The target is prefoldin subunit 3 from Parabasalia.

Target sequence: MESLNSYGVPKAEFIEDIKAAAPTPEAAEKLYREKTELMSKYRMLETHFLEKQQNFKRSRPSVAENLNAIKKLEAMADKGDVKTNFQLADSLYSTATINSESTVCLWLGANIMVEYPFSEAKTLLTENLAALDKQIDDISKNLIFLRDQIITTEVTLSRIVNHLIQLNKKK

Starting nanobody (VHH), numbered sequentially along the chain: DVQLQASGGGSVQAGGSLRLSCVASQNIDDFHQMGWYRQVPGSQRERVALINNFGNVYAGSVEGRFTISRDNAKNSIYLQMNNLKPEDSAVYYCRAYGRRAYWGQGTQVTVSS

Co-folded model of the target and the binder:
Amino acid sequence: MESLNSYGVPKAEFIEDIKAAAPTPEAAEKLYREKTELMSKYRMLETHFLEKQQNFKRSRPSVAENLNAIKKLEAMADKGDVKTNFQLADSLYSTATINSESTVCLWLGANIMVEYPFSEAKTLLTENLAALDKQIDDISKNLIFLRDQIITTEVTLSRIVNHLIQLNKKK
Amino acid sequence: DVQLQASGGGSVQAGGSLRLSCVASQNIDDFHQMGWYRQVPGSQRERVALINNFGNVYAGSVEGRFTISRDNAKNSIYLQMNNLKPEDSAVYYCRAYGRRAYWGQGTQVTVSS
């Protein structure tokens, strides 16, 4: 019998007595095919979780960098007006002044750029990092569980092959 | 401007359940994040749960007992609170991030032992 963890990953059953579970060559071959199909599902799930985790990991640095930039700019603006240059053309720049009443614009997807005060932008990005870290950690736990199931199934497949060899020797 | 209306509070015995609702005056698809916060008199508001494009996050004290959800058709988010404890007693506030950060009115939750 298979059971699932909270993310729908089937639990691999360790077969204590291969001889009882597969007393004939035909039964052994059937069991082998069933476990091979299960292994295919596990490898597909592993790929899916790794890709999903990598997407979150790729998103995290930009959120963290944006948060750090806002914190640094806010700290500078608290000490007095901050003058900066922004590029208008290849060899042409203009000056801007940033102060403690300034805002930041965040690109939040769907072709929407939204303006926030420093404090609100910091809160939003801090909460985004918390959500990203939770997702990455949860996927890591699922990958550990899945790897254990893969190992169990690999051992079972090897034992079925050895058993099938012994059954064929008796013929 | 955006209005957030929180409701569903009340009194309940320990171990009971409540479901909070927060209805927005505009389409909640326009919000990047929404959440629930709570405040006990004399303390700062603390985050209880949030929902955004990266997923859901819960305070450790409520994880496994509370569930945040959204219903875009009703422009609402919900907080399902199960296995309530006296320490969950507080005023609960809804928050949304859109063109700016918005707060809803509080709804009182009281859990008696």

All structures here are computer models, and all effects on binding are predicted from them rather than measured.

## Trial 1: His32→Asp

The binder's His32, in CDR1, rests against Leu108 in a target loop. With Asp in its place, the design scores below the parent sequence, the best design so far, and is dropped. No reliable pose emerges, but in these surroundings a short, charged side chain may be a poorer partner for leucine than a ring.

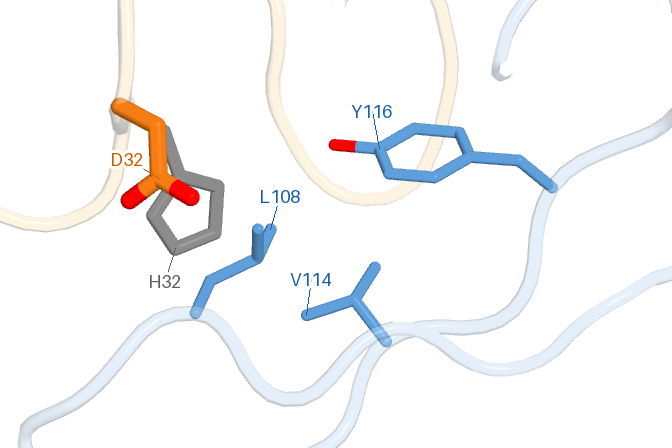
His32→Asp overlaid on the parent pose near target Leu108, Val114 and Tyr116, with the old side chain gray, the new one orange and target residues blue. The close-ups each come from a single predicted structure, whose polar contacts are dashed; the description keeps to bonds found in a majority of the models.

## Trial 2: Phe54→Pro

Phe54, in CDR2, contacts the target's helical residues Phe56, Asn128, Ala131 and Leu132, and its backbone hydrogen-bonds to target Gln135. The proline variant scores below the parent sequence and cannot be placed with confidence. Proline lacks both an aromatic ring and a backbone NH, so it could sacrifice packing while distorting the loop.

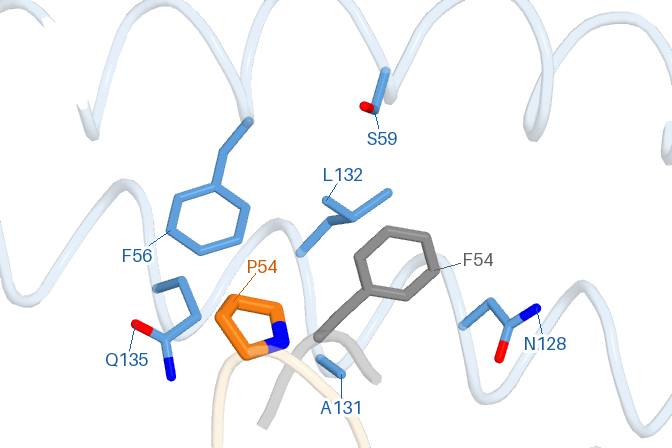
Phe54→Pro overlaid on the parent pose near target Phe56, Leu132 and Gln135.

## Trial 3: Mutations in all three CDRs

This trial combines His32→Met, Gln33→Lys, Asn52→Met and Tyr97→Met. His32 touches target Leu108, and Tyr97 lies against target Tyr116 and Leu124. Gln33 also meets Leu124 and hydrogen-bonds to target Glu127, while Asn52 bonds to target Asn128.

The combination scores below the parent sequence. Its pose is uncertain, and no single mutation can be blamed.

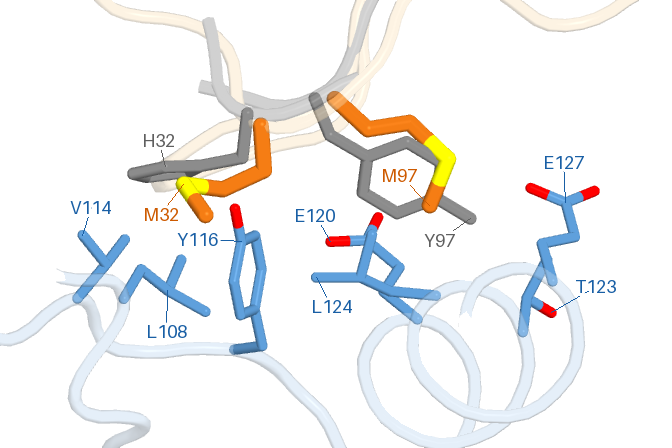
Tyr97→Met and His32→Met overlaid on the parent pose near target Leu108, Tyr116 and Leu124.

## Trial 4: Tyr97→His

In CDR3, Tyr97 spans Tyr116 on a target strand and Leu124 on a target helix. Histidine here scores below the parent sequence and yields no dependable pose. Its smaller, more polar ring may suit this largely hydrophobic patch less well.

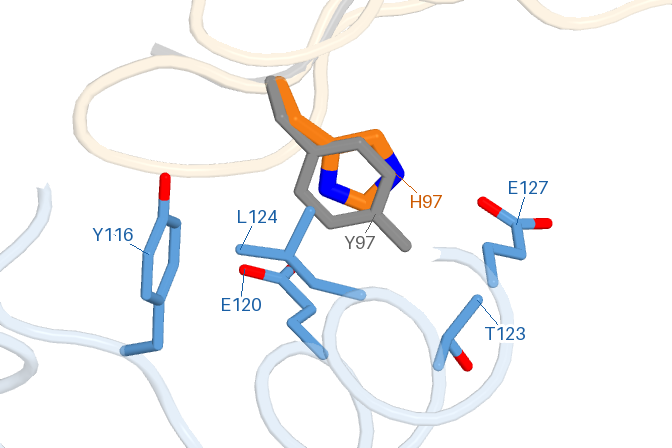
Tyr97→His overlaid on the parent pose near target Tyr116, Glu120 and Leu124.

## Trial 5: Positions 32, 54, 97 and 98

His32→Asn, Phe54→Tyr, Tyr97→Leu and Gly98→Leu arrive together. They alter the rings that meet target Leu108, Phe56 and Leu124, respectively, and the CDR3 glycine whose backbone bonds to target Tyr116. The result scores below the parent sequence. With no trustworthy pose, the cause remains open.

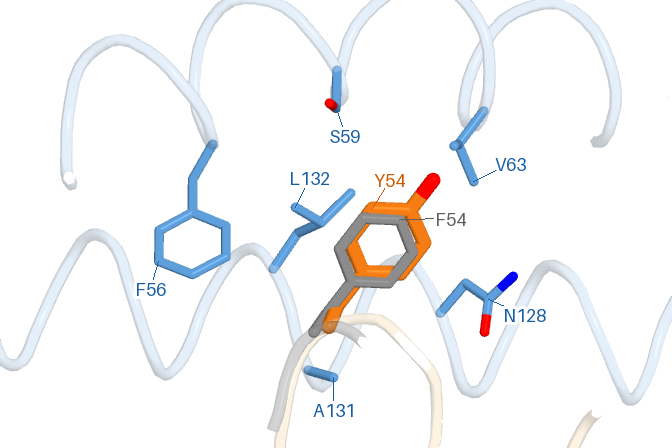
Phe54→Tyr with target Phe56, Val63 and Leu132.

## Trial 6: Asn53→Met

Asn53 lies in CDR2 but makes no consistent contact with the target. The methionine variant scores about level with the parent sequence and is not kept. Met53 finds no steady partner either, which probably explains the indifference.

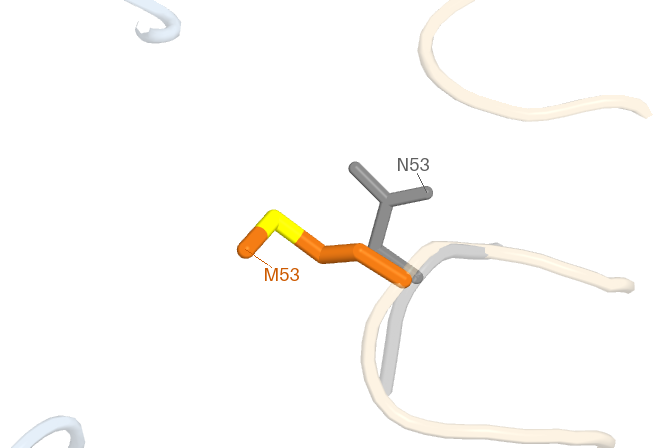
Asn53→Met, with no target residue close enough to draw.

## Trial 7: Asn52→Thr

Asn52, also in CDR2, hydrogen-bonds to target Asn128. Threonine scores above the parent sequence and is carried forward. Thr52 gives up that bond and packs against target Ala131. Its methyl group plausibly suits alanine's small nonpolar surface, and a hydrogen bond can be worth little when water competes for it.

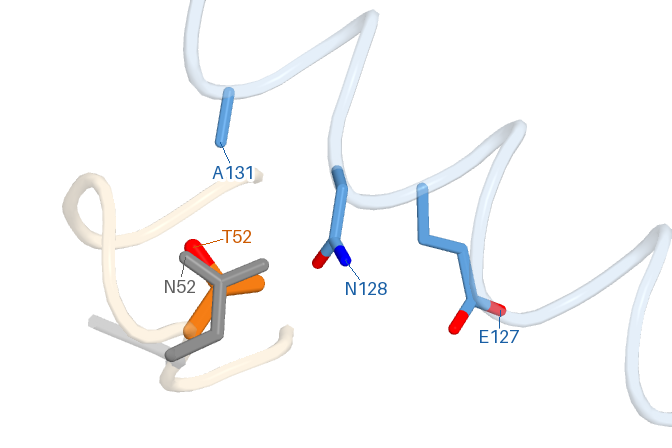
Asn52→Thr with target Glu127, Asn128 and Ala131.

## Trial 8: Asn53→Met beside Thr52

Asn53, still without a steady target contact, is again replaced by methionine. This time the design scores above the parent sequence, and Met53 is retained.

Met53 only grazes target Leu108 and Asn128. However, the binder's His32 gains a hydrogen bond to target Tyr116 and packing with Leu124, while losing target Ile112. The benefit may therefore be indirect, through a resettling of CDR1. A mutation that is neutral in one sequence can help once its neighbor changes.

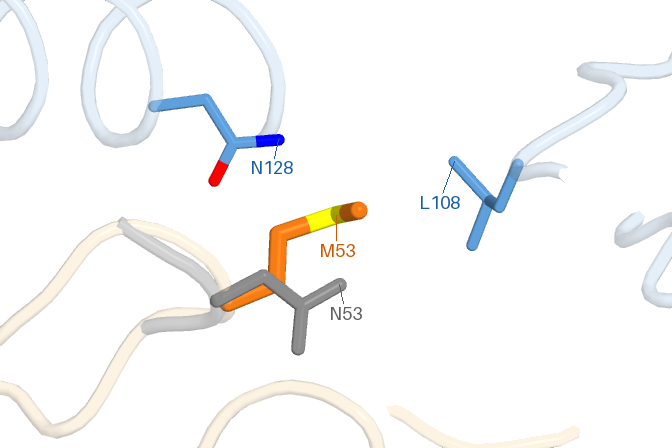
Asn53→Met with target Leu108 and Asn128.

## Trial 9: Gly55→Arg

Gly55, in CDR2, lightly brushes target Ala131 and Gln135. Arginine sends the design far below the parent sequence, leaving no credible pose. There may be too little room for it beside the helix, or the loop may need glycine's flexibility to sit at this site.

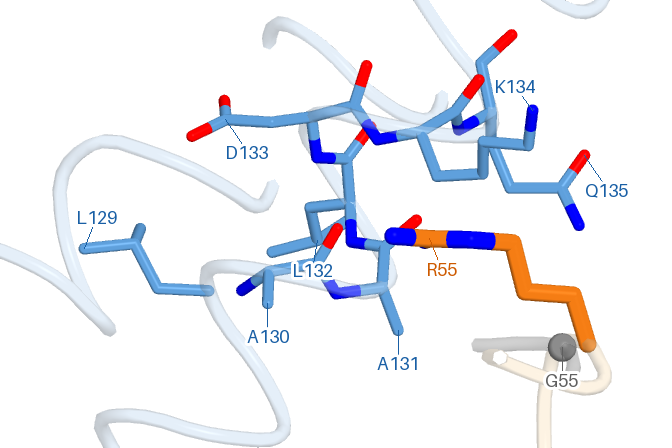
Gly55→Arg overlaid on the parent pose near target Ala131, Lys134 and Gln135.

## Trial 10: Position 54 and CDR3

The mutations are Phe54→Leu, Arg95→Gly, Tyr97→Val and Gly98→Leu. Phe54 now reaches target Ser59 and Val63 as well as its earlier partners. Arg95 skims target Glu120 and Thr123, and both Tyr97 and Gly98 engage target Tyr116.

This variant scores far below the parent sequence and has no reliable placement. Shrinking side chains in two loops at once may remove too much packing, though their shares cannot be separated here.

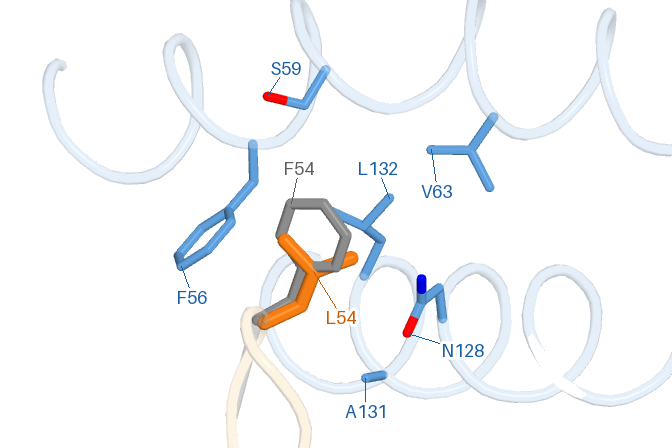
Phe54→Leu overlaid on the parent pose near target Phe56, Ser59, Val63 and Leu132.

## Trial 11: Phe54→Leu

Here only Phe54 changes, where its ring nestles against the target's helices. Leucine scores below the parent sequence. It keeps target Asn128, Ala131 and Leu132 and the backbone bond to Gln135, but loses target Phe56, Ser59 and Val63. Being hydrophobic seems insufficient without the ring's reach. The larger fall in trial 10 suggests that the CDR3 mutations there added a cost.

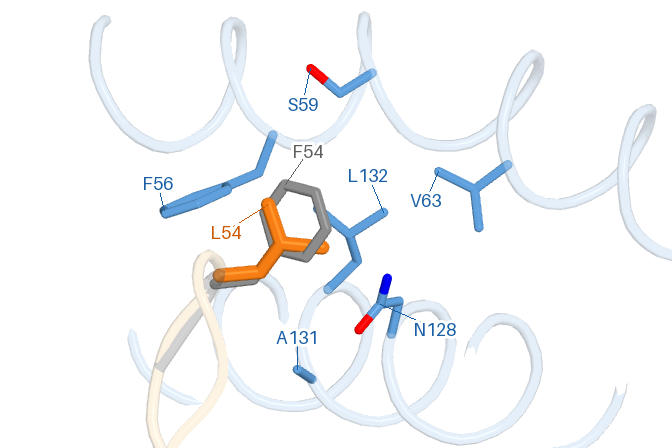
Phe54→Leu with target Phe56, Ser59, Val63, Asn128, Ala131 and Leu132.

## Trial 12: Tyr97→His with Thr52 and Met53

Tyr97 still lies against target Tyr116 and Leu124. Histidine once more scores below the parent sequence. His97 holds on to Leu124 but trades Tyr116 for target Glu120.

CDR1 changes too. His32 loses target Tyr116 and Leu124, and Gln33 swaps its bond to target Glu127 for bonds to Asn128 and the Leu124 backbone. Position 97 thus appears to influence how the neighboring loop sits, and the new hydrogen bonds apparently do not compensate.

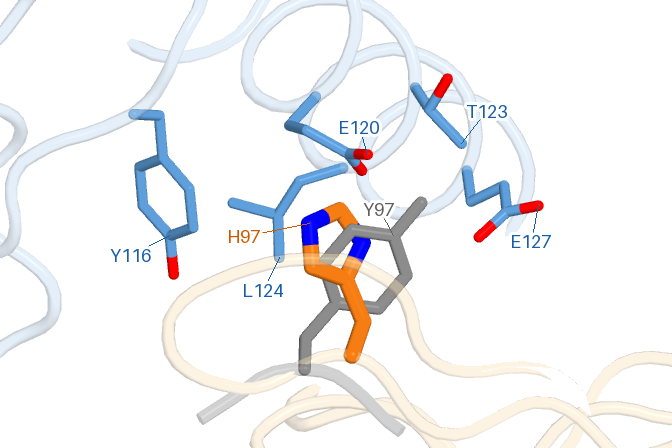
Tyr97→His with target Tyr116, Glu120, Leu124 and Glu127.

## Trial 13: Positions 32, 54, 55 and 100

His32→Leu and Phe54→His are joined by Gly55→Ser and Arg100→Ser. His32 contacts target Leu108, Tyr116 and Leu124, and Phe54 covers the patch around target Phe56 and Leu132. Gly55 makes only glancing contact with target Ala131 and Gln135, as CDR3's Arg100 does with Tyr116.

The set scores far below the parent sequence, with no convincing pose. A polar ring at position 54 is one possible cause, but it is not tested alone.

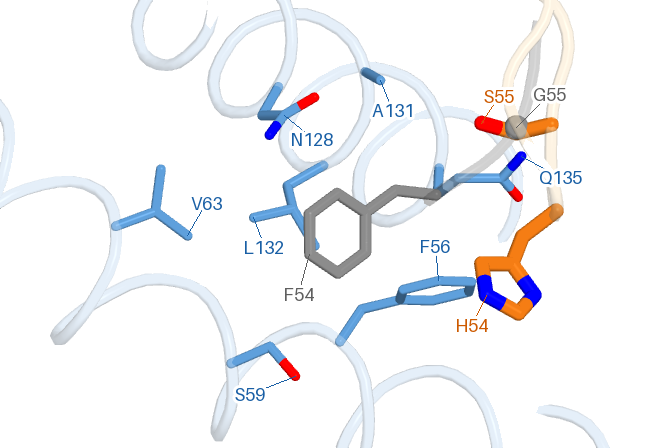
Phe54→His and Gly55→Ser overlaid on the parent pose near target Phe56, Ala131, Leu132 and Gln135.

## Trial 14: Positions 32, 55, 57 and 98

This trial makes His32→Leu, Gly55→Asn, Val57→Tyr and Gly98→Trp. His32 and Gly98 both hydrogen-bond to target Tyr116, while CDR2's Val57 rests on target Ala131, which Gly55 brushes. The variant scores roughly even with the parent sequence, which stays in place.

The modelled pose, however, is different. Leu32 meets target Tyr7, Leu45 and His48, and Trp98 meets target Met44, Thr47 and His48. Asn55 touches Tyr7 and bonds to the backbone of target Ser6, while Tyr57 has no steady partner. The tie therefore says little about whether the original site tolerates these mutations.

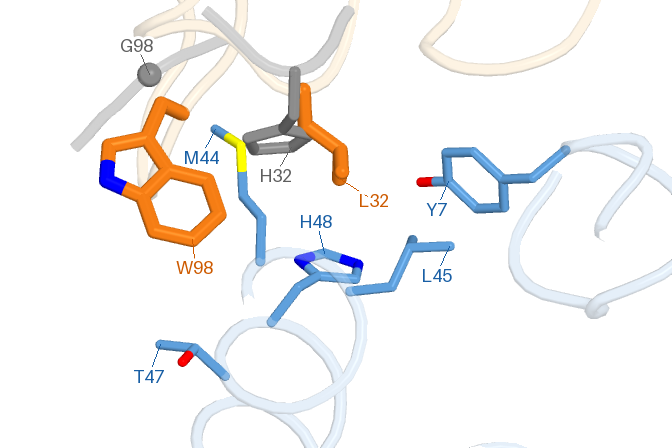
His32→Leu and Gly98→Trp near target Tyr7, Met44 and His48, with the old binder overlaid on the new pose.

## Trial 15: CDR2 and position 98

The mutations are Thr52→Gly, Phe54→Arg, Asn56→Val and Gly98→Asn. Thr52 and Phe54 share target Ala131, the binder's Asn56 just reaches target Lys134, and Gly98 bonds to target Tyr116. Together the changes score far below the parent sequence. The pose is unresolved, although putting a charge into Phe54's mostly nonpolar site while removing Thr52's packing could plausibly contribute.

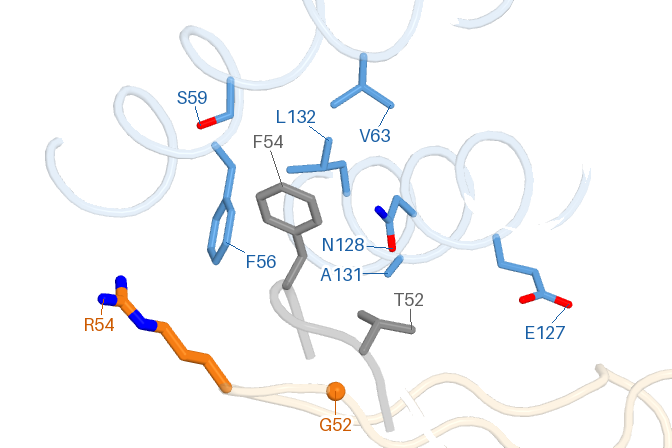
Phe54→Arg and Thr52→Gly overlaid on the parent pose near target Phe56, Ala131 and Leu132.

## Trial 16: Positions 54 and 97 to 99

Phe54→Pro is combined with Tyr97→Lys, Gly98→Val and Arg99→Leu. Phe54 lies against the target's helices, Tyr97 and Gly98 engage target Tyr116, and Arg99 grazes target Glu115 and Tyr116. The design lands far below the parent sequence and cannot be positioned reliably. Proline was already unfavorable alone in trial 2, and the CDR3 mutations may add to that.

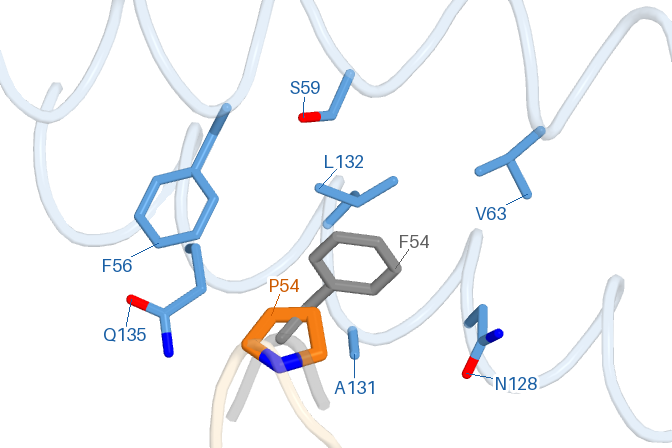
Phe54→Pro overlaid on the parent pose near target Phe56, Val63, Leu132 and Gln135.

## Trial 17: CDR1 and CDR3

His32→Asp and Gln33→Ser accompany Tyr97→Leu and Gly98→Arg. His32 and Tyr97 both contact target Tyr116 and Leu124, with His32 also reaching Leu108. Gln33 touches Leu124 and bonds to target Glu127, and Gly98's backbone bonds to Tyr116. The combination scores above the parent sequence, and all four mutations are carried forward.

Asp32 keeps Leu108, Leu124 and the hydrogen bond to Tyr116. Ser33 preserves the Glu127 bond, and Leu97 stays on Leu124. Arg98 loses the backbone bond but lies against target Val114, presumably through its nonpolar stem. Elsewhere, target Glu127 gains packing from Thr52 and a salt bridge from the binder's Arg95.

Smaller residues at 33 and 97 may let Arg95 reach Glu127, though no mutation can be credited individually. His32→Asp lowered the score alone in trial 1, so its effect probably depends on its neighbors or is outweighed by them.

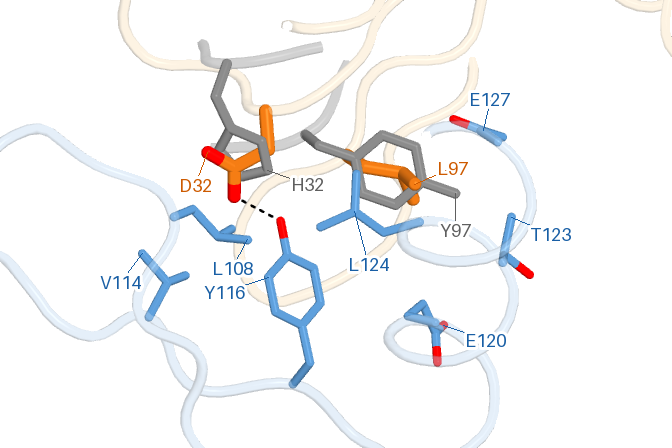
His32→Asp and Tyr97→Leu with target Leu108, Tyr116, Leu124 and Glu127.

## Trial 18: Phe54→Leu with the new CDR1 and CDR3

Phe54 still links target Phe56, Ser59 and Val63 with Asn128, Ala131 and Leu132. With leucine, the design scores below the parent sequence and is set aside.

Leu54 retains only target Asn128, Leu132 and the backbone bond to Gln135, and Thr52 loses target Glu127 and Ala131. Met53 gains packing with target Leu108, as does Leu97 with target Tyr116 and Glu120, but these contacts seemingly cannot replace what is lost with the ring.

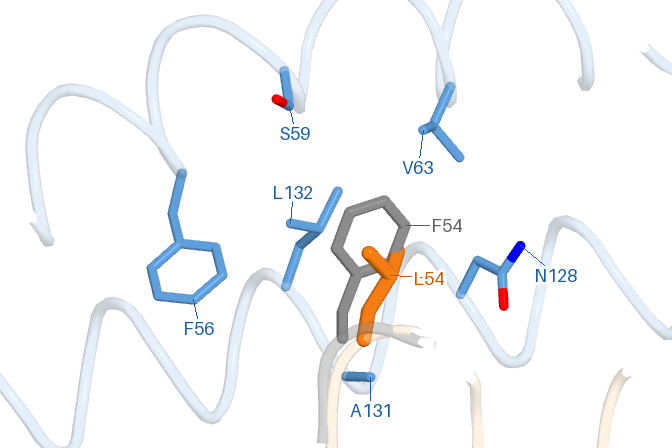
Phe54→Leu with target Phe56, Ser59, Val63 and Ala131.

## What the predictions favor

The best design comes from trial 17 and carries His32→Asp, Gln33→Ser, Asn52→Thr, Asn53→Met, Tyr97→Leu and Gly98→Arg. It scores far above the starting nanobody, and its interface is predicted with moderate confidence.

Final sequence: DVQLQASGGGSVQAGGSLRLSCVASQNIDDFDSMGWYRQVPGSQRERVALITMFGNVYAGSVEGRFTISRDNAKNSIYLQMNNLKPEDSAVYYCRALRRRAYWGQGTQVTVSS

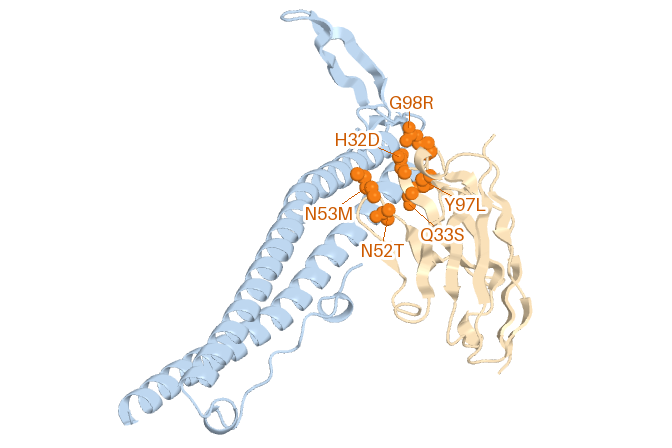
The final complex, with the target pale blue, the binder pale orange and side chains that differ from the start as orange spheres.

In CDR2, the predictions favor phenylalanine at 54, reaching from target Leu132 to Phe56 and Val63. Compact Thr52 and Val57 cover target Ala131, and Met53 helps once Thr52 is present.

Target Glu127 is the polar center, met by hydrogen bonds from the binder's Ser33 and framework Tyr37, a salt bridge from Arg95 and packing from Leu50. Framework Glu63 pairs with target Lys134. Toward the target's strand, the favored combination is a hydrogen-bonding partner for Tyr116 at binder position 32, a hydrophobic residue at 97 against target Leu124, and Arg98 alongside target Val114.

The predictions discourage leucine or proline at 54, arginine at 55 and histidine at 97. They support Asp32 only in the company of the other mutations, so the CDR1 and CDR3 changes are best kept as a set.